The starting design was a 69-residue minibinder that lay against a DNA-binding response regulator from Actinomycetes, pairing one of its strands with a target strand and resting a helix alongside. All structures and binding outcomes described here came from computation, not from measurement.

Target sequence: MSEQPLRLLIAEDVELVAEAFEALLSTEPAFLVVARVGRGDQVLPAVERYRPDVALLDVDMPGATGIEAARLVTAGYPDCKVILLTALPGSGHVHRALAAGASGYLVKATTGARLIDAIKAVAAGTIVIDPQLAADALRSGPNALSEREQQILRLVDQGYSTRAIAAELFLSHGTVRNYLSTVMTKLDARTRVEAVRAAHRRGWL

Starting binder sequence: SRVLEIALHPTADGSGSFRSVIAEIPEGGVLLVFELPEAERPILRTTLATEEDARAFRDYFLDFARAQQ

The two are predicted to dock like this:
């Protein structure tokens, strides 16, 4: 008797790309695409609703990054494995991806066969990292910013006030100020604009 | 794949060992596999351009794995 297919969720904000991924993955009888979402903040609700075995998350999405979404999914639904997909090798995200609990970190340009193999390996409990991205980790060095520090700095980059950041992340104003003080020290920055730019230059955002 | 190295690395608390395997791939490049003691499957699989890079990434991942304990 054949096993049940692996249930897949696709999170990708570009509709044509999401359609291409679904078409590719549908060629594999072992897989069933059960959901597609276009925003990072839709990932956790969709995982709760559709209970996929593997979630394929674009790193860069509106609402929340794929790395932020991965952290929430792996914390709340550990049976759902997460593969992060990136168009931007050299961004320095390998450590953040692993720390968020992701089990796969791949470039979007990977071949269909490699993606299918990676999904099967990840579902079986193996961490898979594309060669380009493993090499990027060696060049970039460790990211000194915690995930929370990165979240806060991304919201600063988007123009959020301290009050708005606190509301968005369910933190006190004092906690946000403490995070920002630590971030500024780590980046040797005197202003929030300077901190954002320094983090981008280092591939920490 | 042709095996270039197998090594054991103590866990952070010393209760066991991680095992790394570095192997040459026919199409070029070097495979790195990282395993926990008694695991039936690897905990990490990745490919690097050279054996030197594979050793460096193994050391990076070992530090990460120890910090998670």
């Amino acid at each position: 008797m054949s096993e049940q297919p692996l249930r897949l969720l696709i999170a990708e904000d570009v509709e044509l790309v999401a359609e291409a991924f679904e078409a590719l993955l549908s060629t594999e009888p072992a897989f069933l695409v059960v959901a597609r979402v276009g925003r990072g903040d839709q990932v956790l609700p969709a995982v709760e609703r559709y209970r996929p075995d593997v979630a394929l998350l674009d790193v860069d999405m509106p609402g929340a990054t794929g790395i932020e979404a991965a952290r929430l999914v792996t914390a709340g639904y550990p049976d759902c494995k997460v593969i992060l997909l990136t168009a931007l090798p050299g961004s320095g995200h390998v450590h953040r991806a692993l720390a968020a609990g992701a089990s796969g970190y791949l470039v979007k340009a990977t071949t269909g066969a490699r993606l299918i193999d990676a999904i099967k390996a990840v579902a079986a409990g193996t961490i898979v990292i594309d060669p380009q991205l493993a090499a990027d980790a060696l060049r970039s060095g460790p990211n000194a910013l915690s995930e929370r520090e990165q979240q806060i700095l991304r919201l600063v980059d988007q123009g959020y006030s301290t009050r708005a950041i606190a509301a968005e992340l369910f933190l006190s104003h004092g906690t946000v100020r403490n995070y920002l003080s630590t971030v500024m020290t780590k980046l040797d920055a005197r202003t929030r604009v300077e901190a954002v730019r320094a983090a981008h230059r280092r591939g920490w955002l | 794949s042709r095996v270039l190295e197998i090594a054991l690395h103590p866990t952070a608390d010393g209760s066991g060992s991680f095992r790394s395997v570095i192997a040459e791939i026919p199409e070029g490049g070097v495979l790195l596999v990282f395993e926990l003691p008694e695991a039936e499957r690897p905990i990490l699989r990745t490919t690097l351009a050279t054996e030197e890079d594979a050793r460096a990434f193994r050391d990076y991942f070992l530090d990460f794995a120890r910090a998670q304990q």

Below, residues numbered up to 69 are the binder's, and all higher numbers are the target's. The binder's fourth strand made backbone hydrogen bonds from I43 and R45 to target I127 and I129, and R45 formed a salt bridge with D117. On the binder's helix, D53, A56 and F57 gathered around target L138, while Y60, F61 and F64 met a patch formed by H95, L98, A99 and I127. Each trial mutated the current lead, initially this design.

Trial 1 combined P42Y and D53R. P42, in the loop before the pairing strand, had made a backbone hydrogen bond to target T126, and D53 had rested on L138. Predicted binding was reduced, and the variant could not be placed reliably. Losing proline may have loosened the loop, or the arginine may have been repelled by nearby target R139.

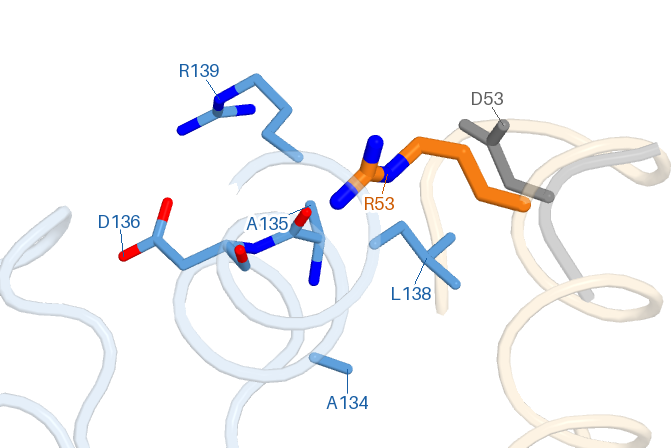
D53R, overlaid on the earlier pose near target A134, A135, D136, L138 and R139, with the old side chain gray, the new one orange and target residues blue. Dashes in these pictures mark polar contacts in a single prediction; the text counts only contacts that most of the models share.

Trial 2 made L44I, in a strand residue lying against target I127 and I129, together with D53A beside L138. Computed binding went down, and no dependable binding mode emerged. Branching closer to the backbone might have fitted poorly at position 44, although removal of the acid could equally have been responsible.

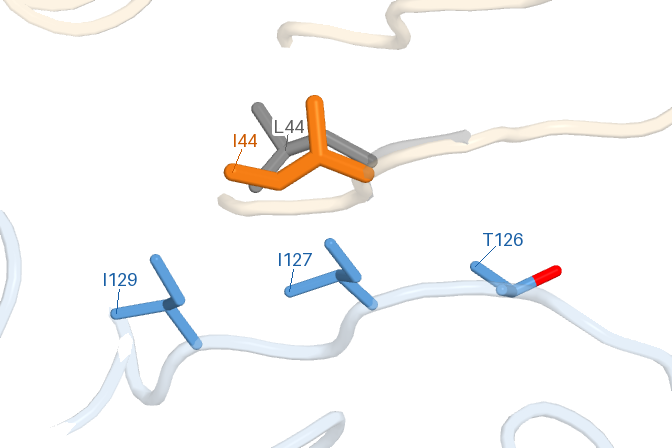
L44I beside target T126, I127 and I129.

In trial 3, G29I changed a third-strand glycine with no lasting target contact, and F64W enlarged a helix residue that had touched H95, L98 and A99. The variant was predicted to bind far more tightly and became the current lead. W64 lay against L98 and I127, F61 gave up its contact with L98, and I29 stayed off the interface. The broad indole plausibly bridged the target's helix and strand, while isoleucine may have steadied the binder's sheet; their contributions were not separated.

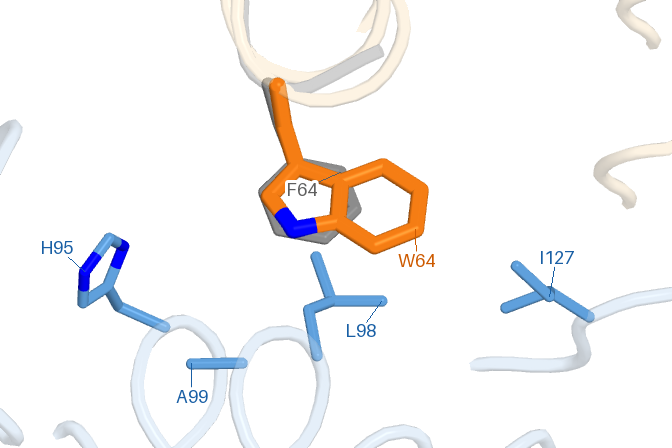
F64W among target H95, L98, A99 and I127.

Trial 4 paired I43W, at a residue whose backbone bonded to target I127, with W64I, which replaced the ring touching L98 and I127. It was inferior by the score. W43 kept the backbone bond and added packing against I127, whereas I64 reached H95 and L98 but not I127. Binder Y60 shifted from L98 to A137, and F61 regained L98. This suggested that a large ring at position 64 was useful, though W43 may have carried its own cost.

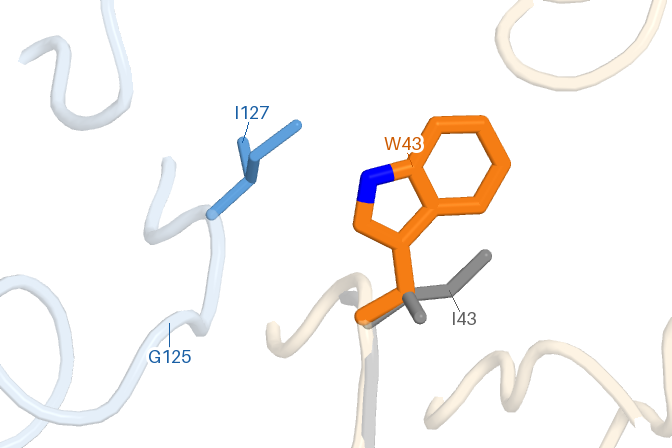
I43W next to target G125 and I127.

Trial 5 introduced L36R and A49P at two loop positions, neither in regular contact with the target. Predicted binding was improved, and both mutations were carried forward. R36 remained out of contact, and P49 only grazed A135. So small a contact explained little; proline may instead have stiffened the turn between the binder's pairing strand and helix.

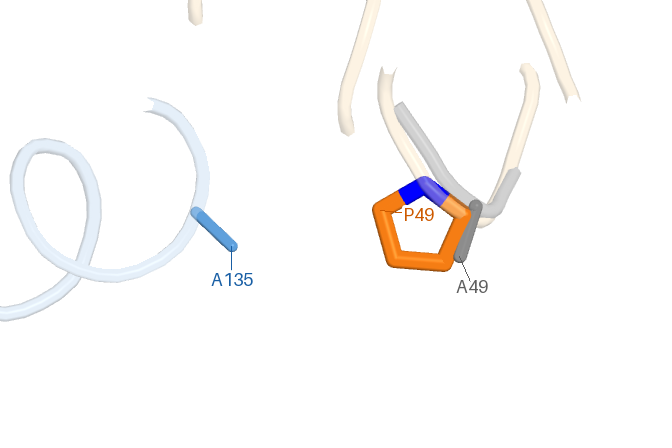
A49P near target A135.

The mutations of trial 6, V30R in the third strand and E38D in a loop, also replaced residues without persistent target contacts. Computed binding went up, making this variant the current lead. Neither new side chain engaged the target, but binder L48 now touched A135 as well as A134. The effect was presumably indirect, and the contacts did not reveal its cause.

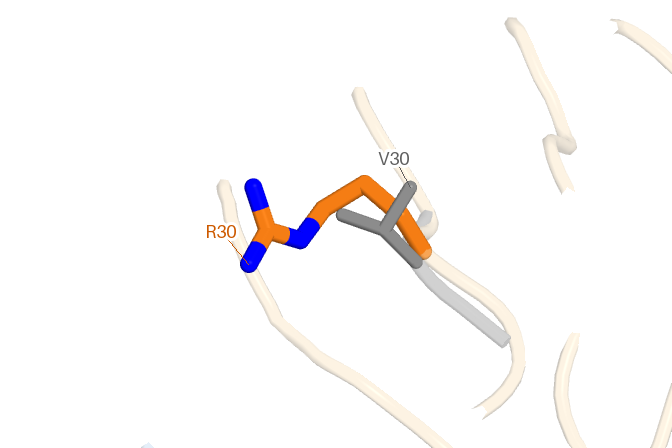
V30R, with no target residue close enough to be drawn.

Trial 7 applied F57H and F61N to the binder's helix. In the current lead, F57 sat among target V94, I129, A134 and L138, and F61 touched I127. The variant was predicted to bind much more weakly, and its position on the target was uncertain. Polar side chains probably suited this surface poorly, since burial would strip them of water without offering many hydrogen-bond partners.

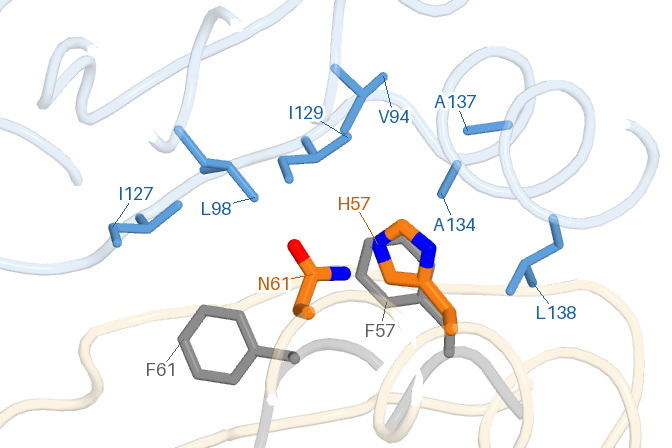
F57H and F61N with target V94, L98, I127, I129, A134 and L138.

In trial 8, P49I replaced the proline that by then rested on target A135, and F57I replaced the ring between V94, I129, A134 and L138. Computed binding fell sharply, leaving no trustworthy model of the complex. Isoleucine is hydrophobic but may have lacked the reach of phenylalanine, and the preceding turn may also have become more flexible.

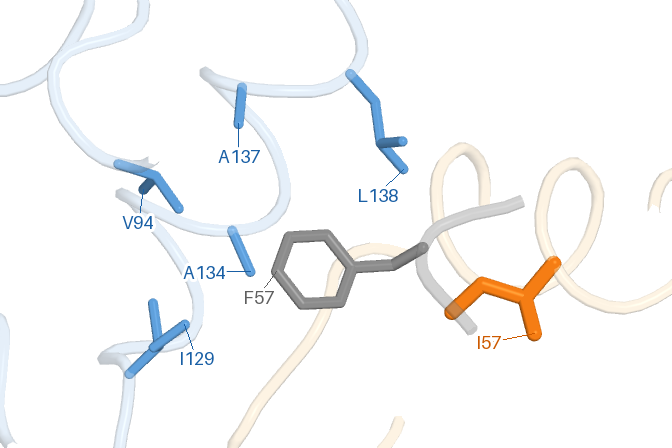
F57I, overlaid on the earlier pose, with target V94, I129, A134, A137 and L138.

Trial 9 tested D53E and Y60F, at helix residues then touching target L138 and L98, respectively. Predicted binding was essentially unchanged, so the current lead was retained. E53 kept L138 and added a salt bridge to R139, while F60 contacted V94, H95 and L98. The extra contacts brought no net gain, perhaps because exposed salt bridges compete with water. The tyrosine hydroxyl appeared dispensable, at least in this pairing.

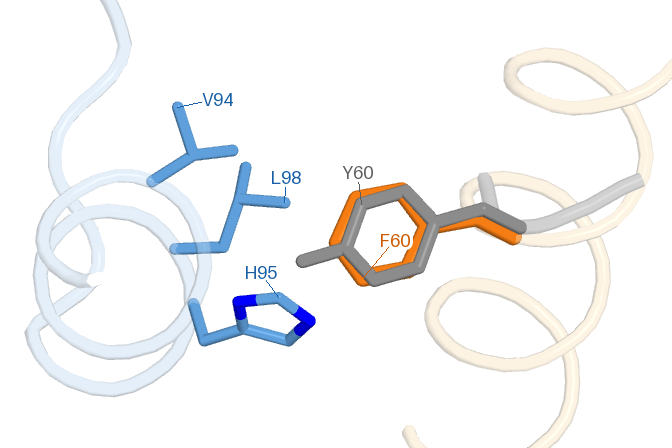
Y60F beside target V94, H95 and L98.

Trial 10 exchanged neighbouring strand residues through L44R and R45L. L44 had packed against target I127 and I129, while R45 had bonded to their backbones and paired with D117. The result was far inferior by the score and lacked a reliable placement. Because adjacent strand side chains point in opposite directions, the swap probably pushed a charge into hydrophobic packing on one face and removed the salt bridge on the other.

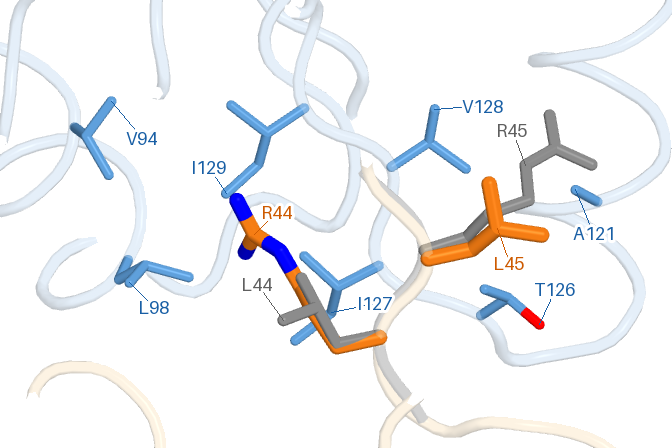
L44R and R45L, overlaid on the earlier pose, with target V94, L98, A121 and T126 to I129.

Trial 11 placed I43S and R45Y at the two residues whose backbones paired with the target strand, the second also being the partner of D117. Predicted binding was greatly reduced. The backbone bonds survived and Y45 leaned on V128, but the salt bridge was gone. Strand pairing alone thus seemed insufficient, with the lost charge and serine's weaker preference for strands both possible causes.

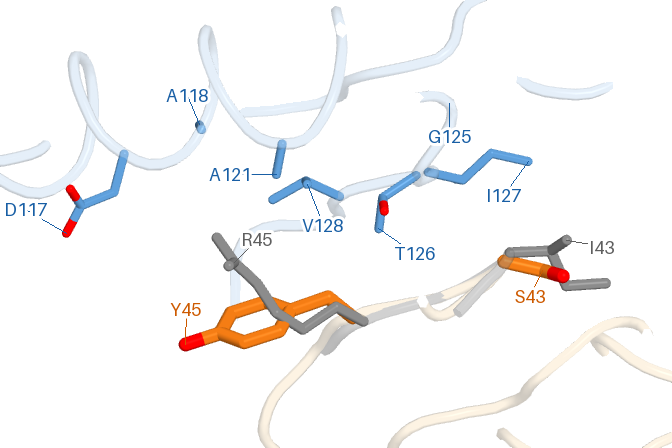
I43S and R45Y with target D117, A121, T126, I127 and V128.

Trial 12 enlarged two residues with L48Y and A56F; the leucine had contacted target A134 and A135, and the alanine L138. Computed binding dropped steeply, and the new contacts could not be assigned with confidence. One or both rings may have been too bulky where the target helix approached the binder.

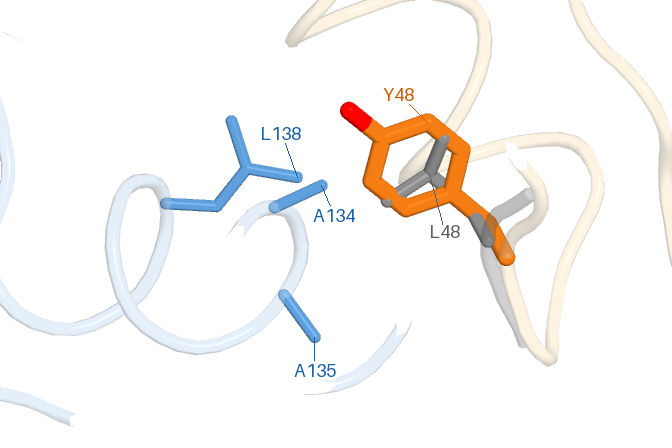
L48Y, overlaid on the earlier pose, near target A134, A135 and L138.

Trial 13 combined L44W and T46S. Both original residues had touched target I129, with L44 also meeting I127 and T46 hydrogen-bonding to the I129 backbone. This design was predicted to bind far more weakly and had no well-defined pose. Tryptophan may have crowded the paired strands, while serine kept a hydroxyl but lacked threonine's methyl group for packing.

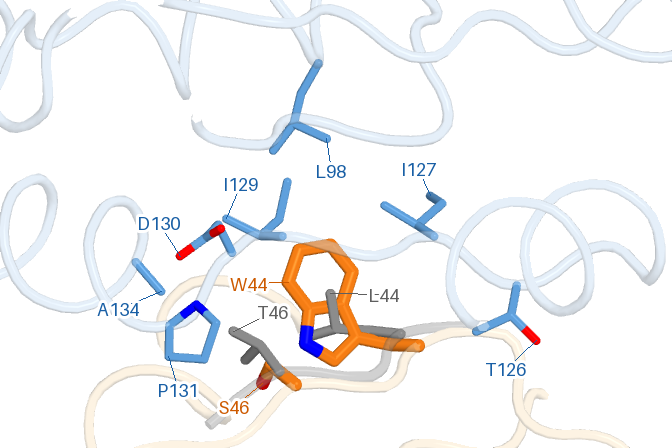
L44W and T46S with target L98, I127, I129, P131 and A134.

In trial 14, R41S shortened a loop residue lying on target A124, and F57Y added a hydroxyl to the ring facing V94, I129, A134 and L138. A large reduction in predicted binding followed, with no convincing arrangement of the complex. The hydrophobic pocket may have had no room or partner for the hydroxyl, although loss of the R41 side chain could also have mattered.

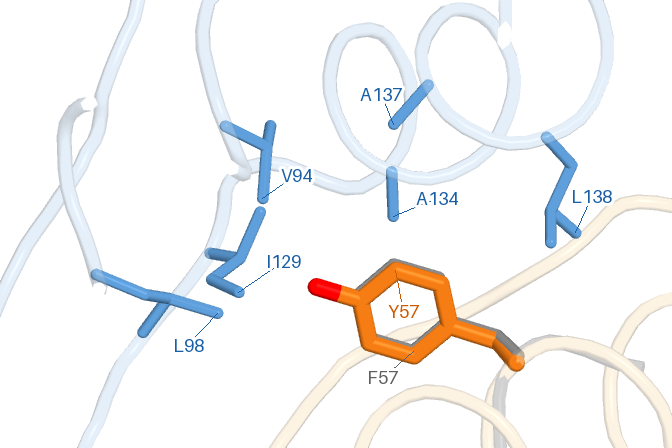
F57Y among target V94, L98, I129, A134, A137 and L138.

Trial 15 joined T47L, at a strand residue touching target P131, to F57M in the same four-residue pocket. By the score, it was markedly inferior. L47 still met P131, but M57 retained only L138, and binder L48 lost A135. The flexible methionine apparently filled the pocket less fully than the ring had, though a cost from T47L was not excluded.

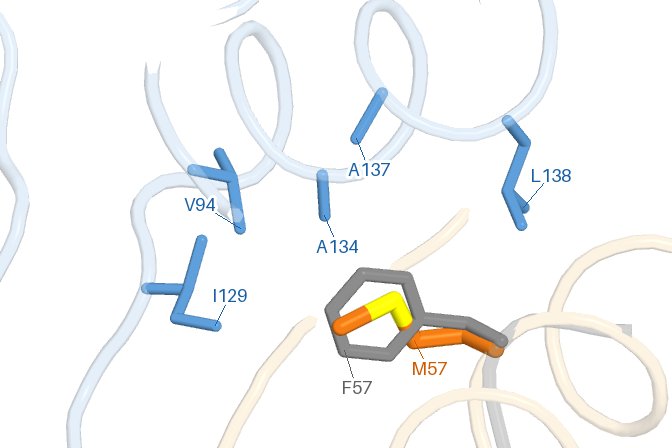
F57M with target V94, I129, A134, A137 and L138.

Trial 16 made R41I and D53R, whose original side chains had lain against target A124 and L138, respectively. Computed binding went down. I41 merely brushed A124 and T126, and although R53 kept L138, binder L48 and P49 both lost A135. Every variant lacking an acid at position 53 had scored lower, whereas the glutamate variant had held level. That pattern fitted a preference for negative charge near R139, but each variant had carried a second mutation.

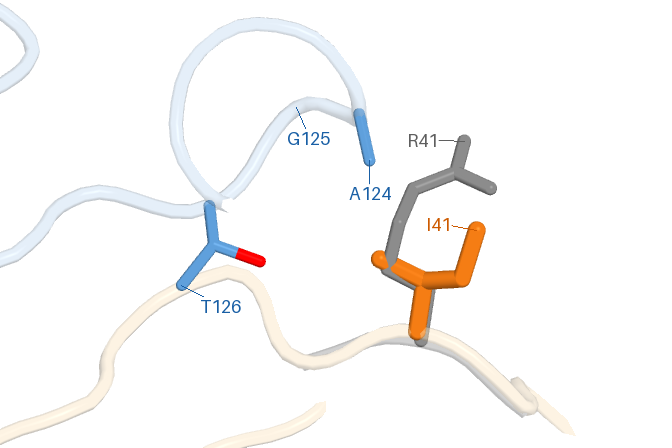
R41I beside target A124, G125 and T126.

Trial 17 brought together L44D, at the strand contact with target I127 and I129, and F57L, at the helix contact with V94, I129, A134 and L138. Predicted binding was severely reduced, and the binder could not be positioned with any certainty. Burying aspartate against two isoleucines was probably costly, and leucine may have been an incomplete substitute for the flat ring.

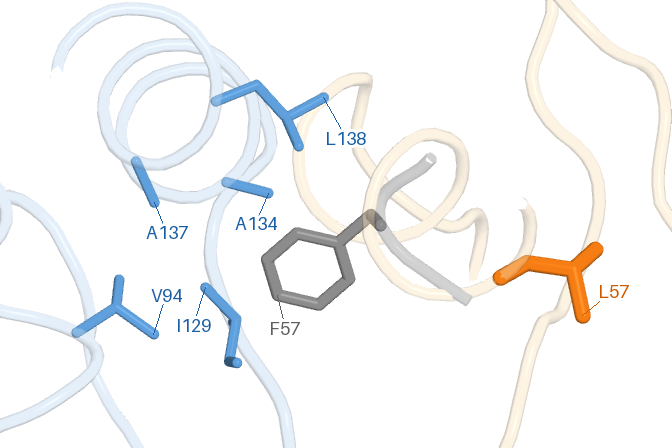
F57L, overlaid on the earlier pose, with target V94, I129, A134, A137 and L138.

The best design overall was the lead established in trial 6, carrying G29I, V30R, L36R, E38D, A49P and F64W. It was predicted to bind far more tightly than the starting design, and its interface was modelled with confidence.

Final binder sequence: SRVLEIALHPTADGSGSFRSVIAEIPEGIRLLVFERPDAERPILRTTLPTEEDARAFRDYFLDWARAQQ

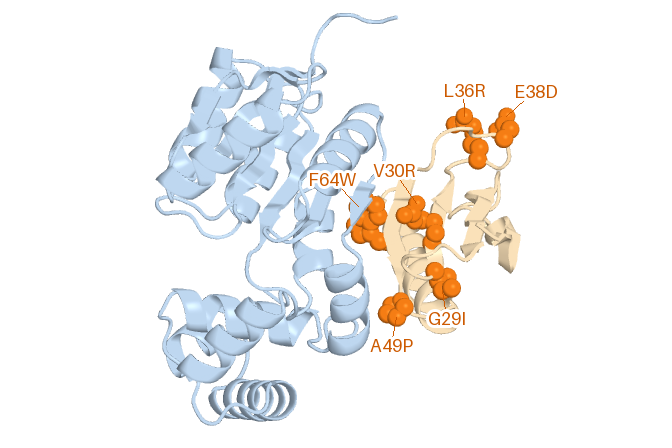
The whole final complex, with the target pale blue, the binder pale orange and side chains that differ from the start as orange spheres.

Taken together, the predictions favored a binder that paired a strand with target I127 and I129 and covered the adjoining hydrophobic surface with a helix. As mutations always came in pairs, the preferences at single positions remained inferences. On the strand, the favored pattern was leucine at 44 against the two isoleucines, arginine at 45 for D117, and threonine at 46 for the I129 backbone. On the helix, it was phenylalanine at 57, where every variant with a polar, aliphatic or hydroxylated replacement scored far lower, together with a hydrophobic residue at 61 and tryptophan at 64 spanning L98 and I127.

At the margins, the predictions accepted either acid at binder position 53 and tyrosine or phenylalanine at 60, and favored designs with proline at 49 and isoleucine at 29, possibly for their support of the binder's fold. They argued against charged or polar groups at 44, 57 and 61, against added bulk at 44, 48 and 56, and against giving up the positive charge at 45.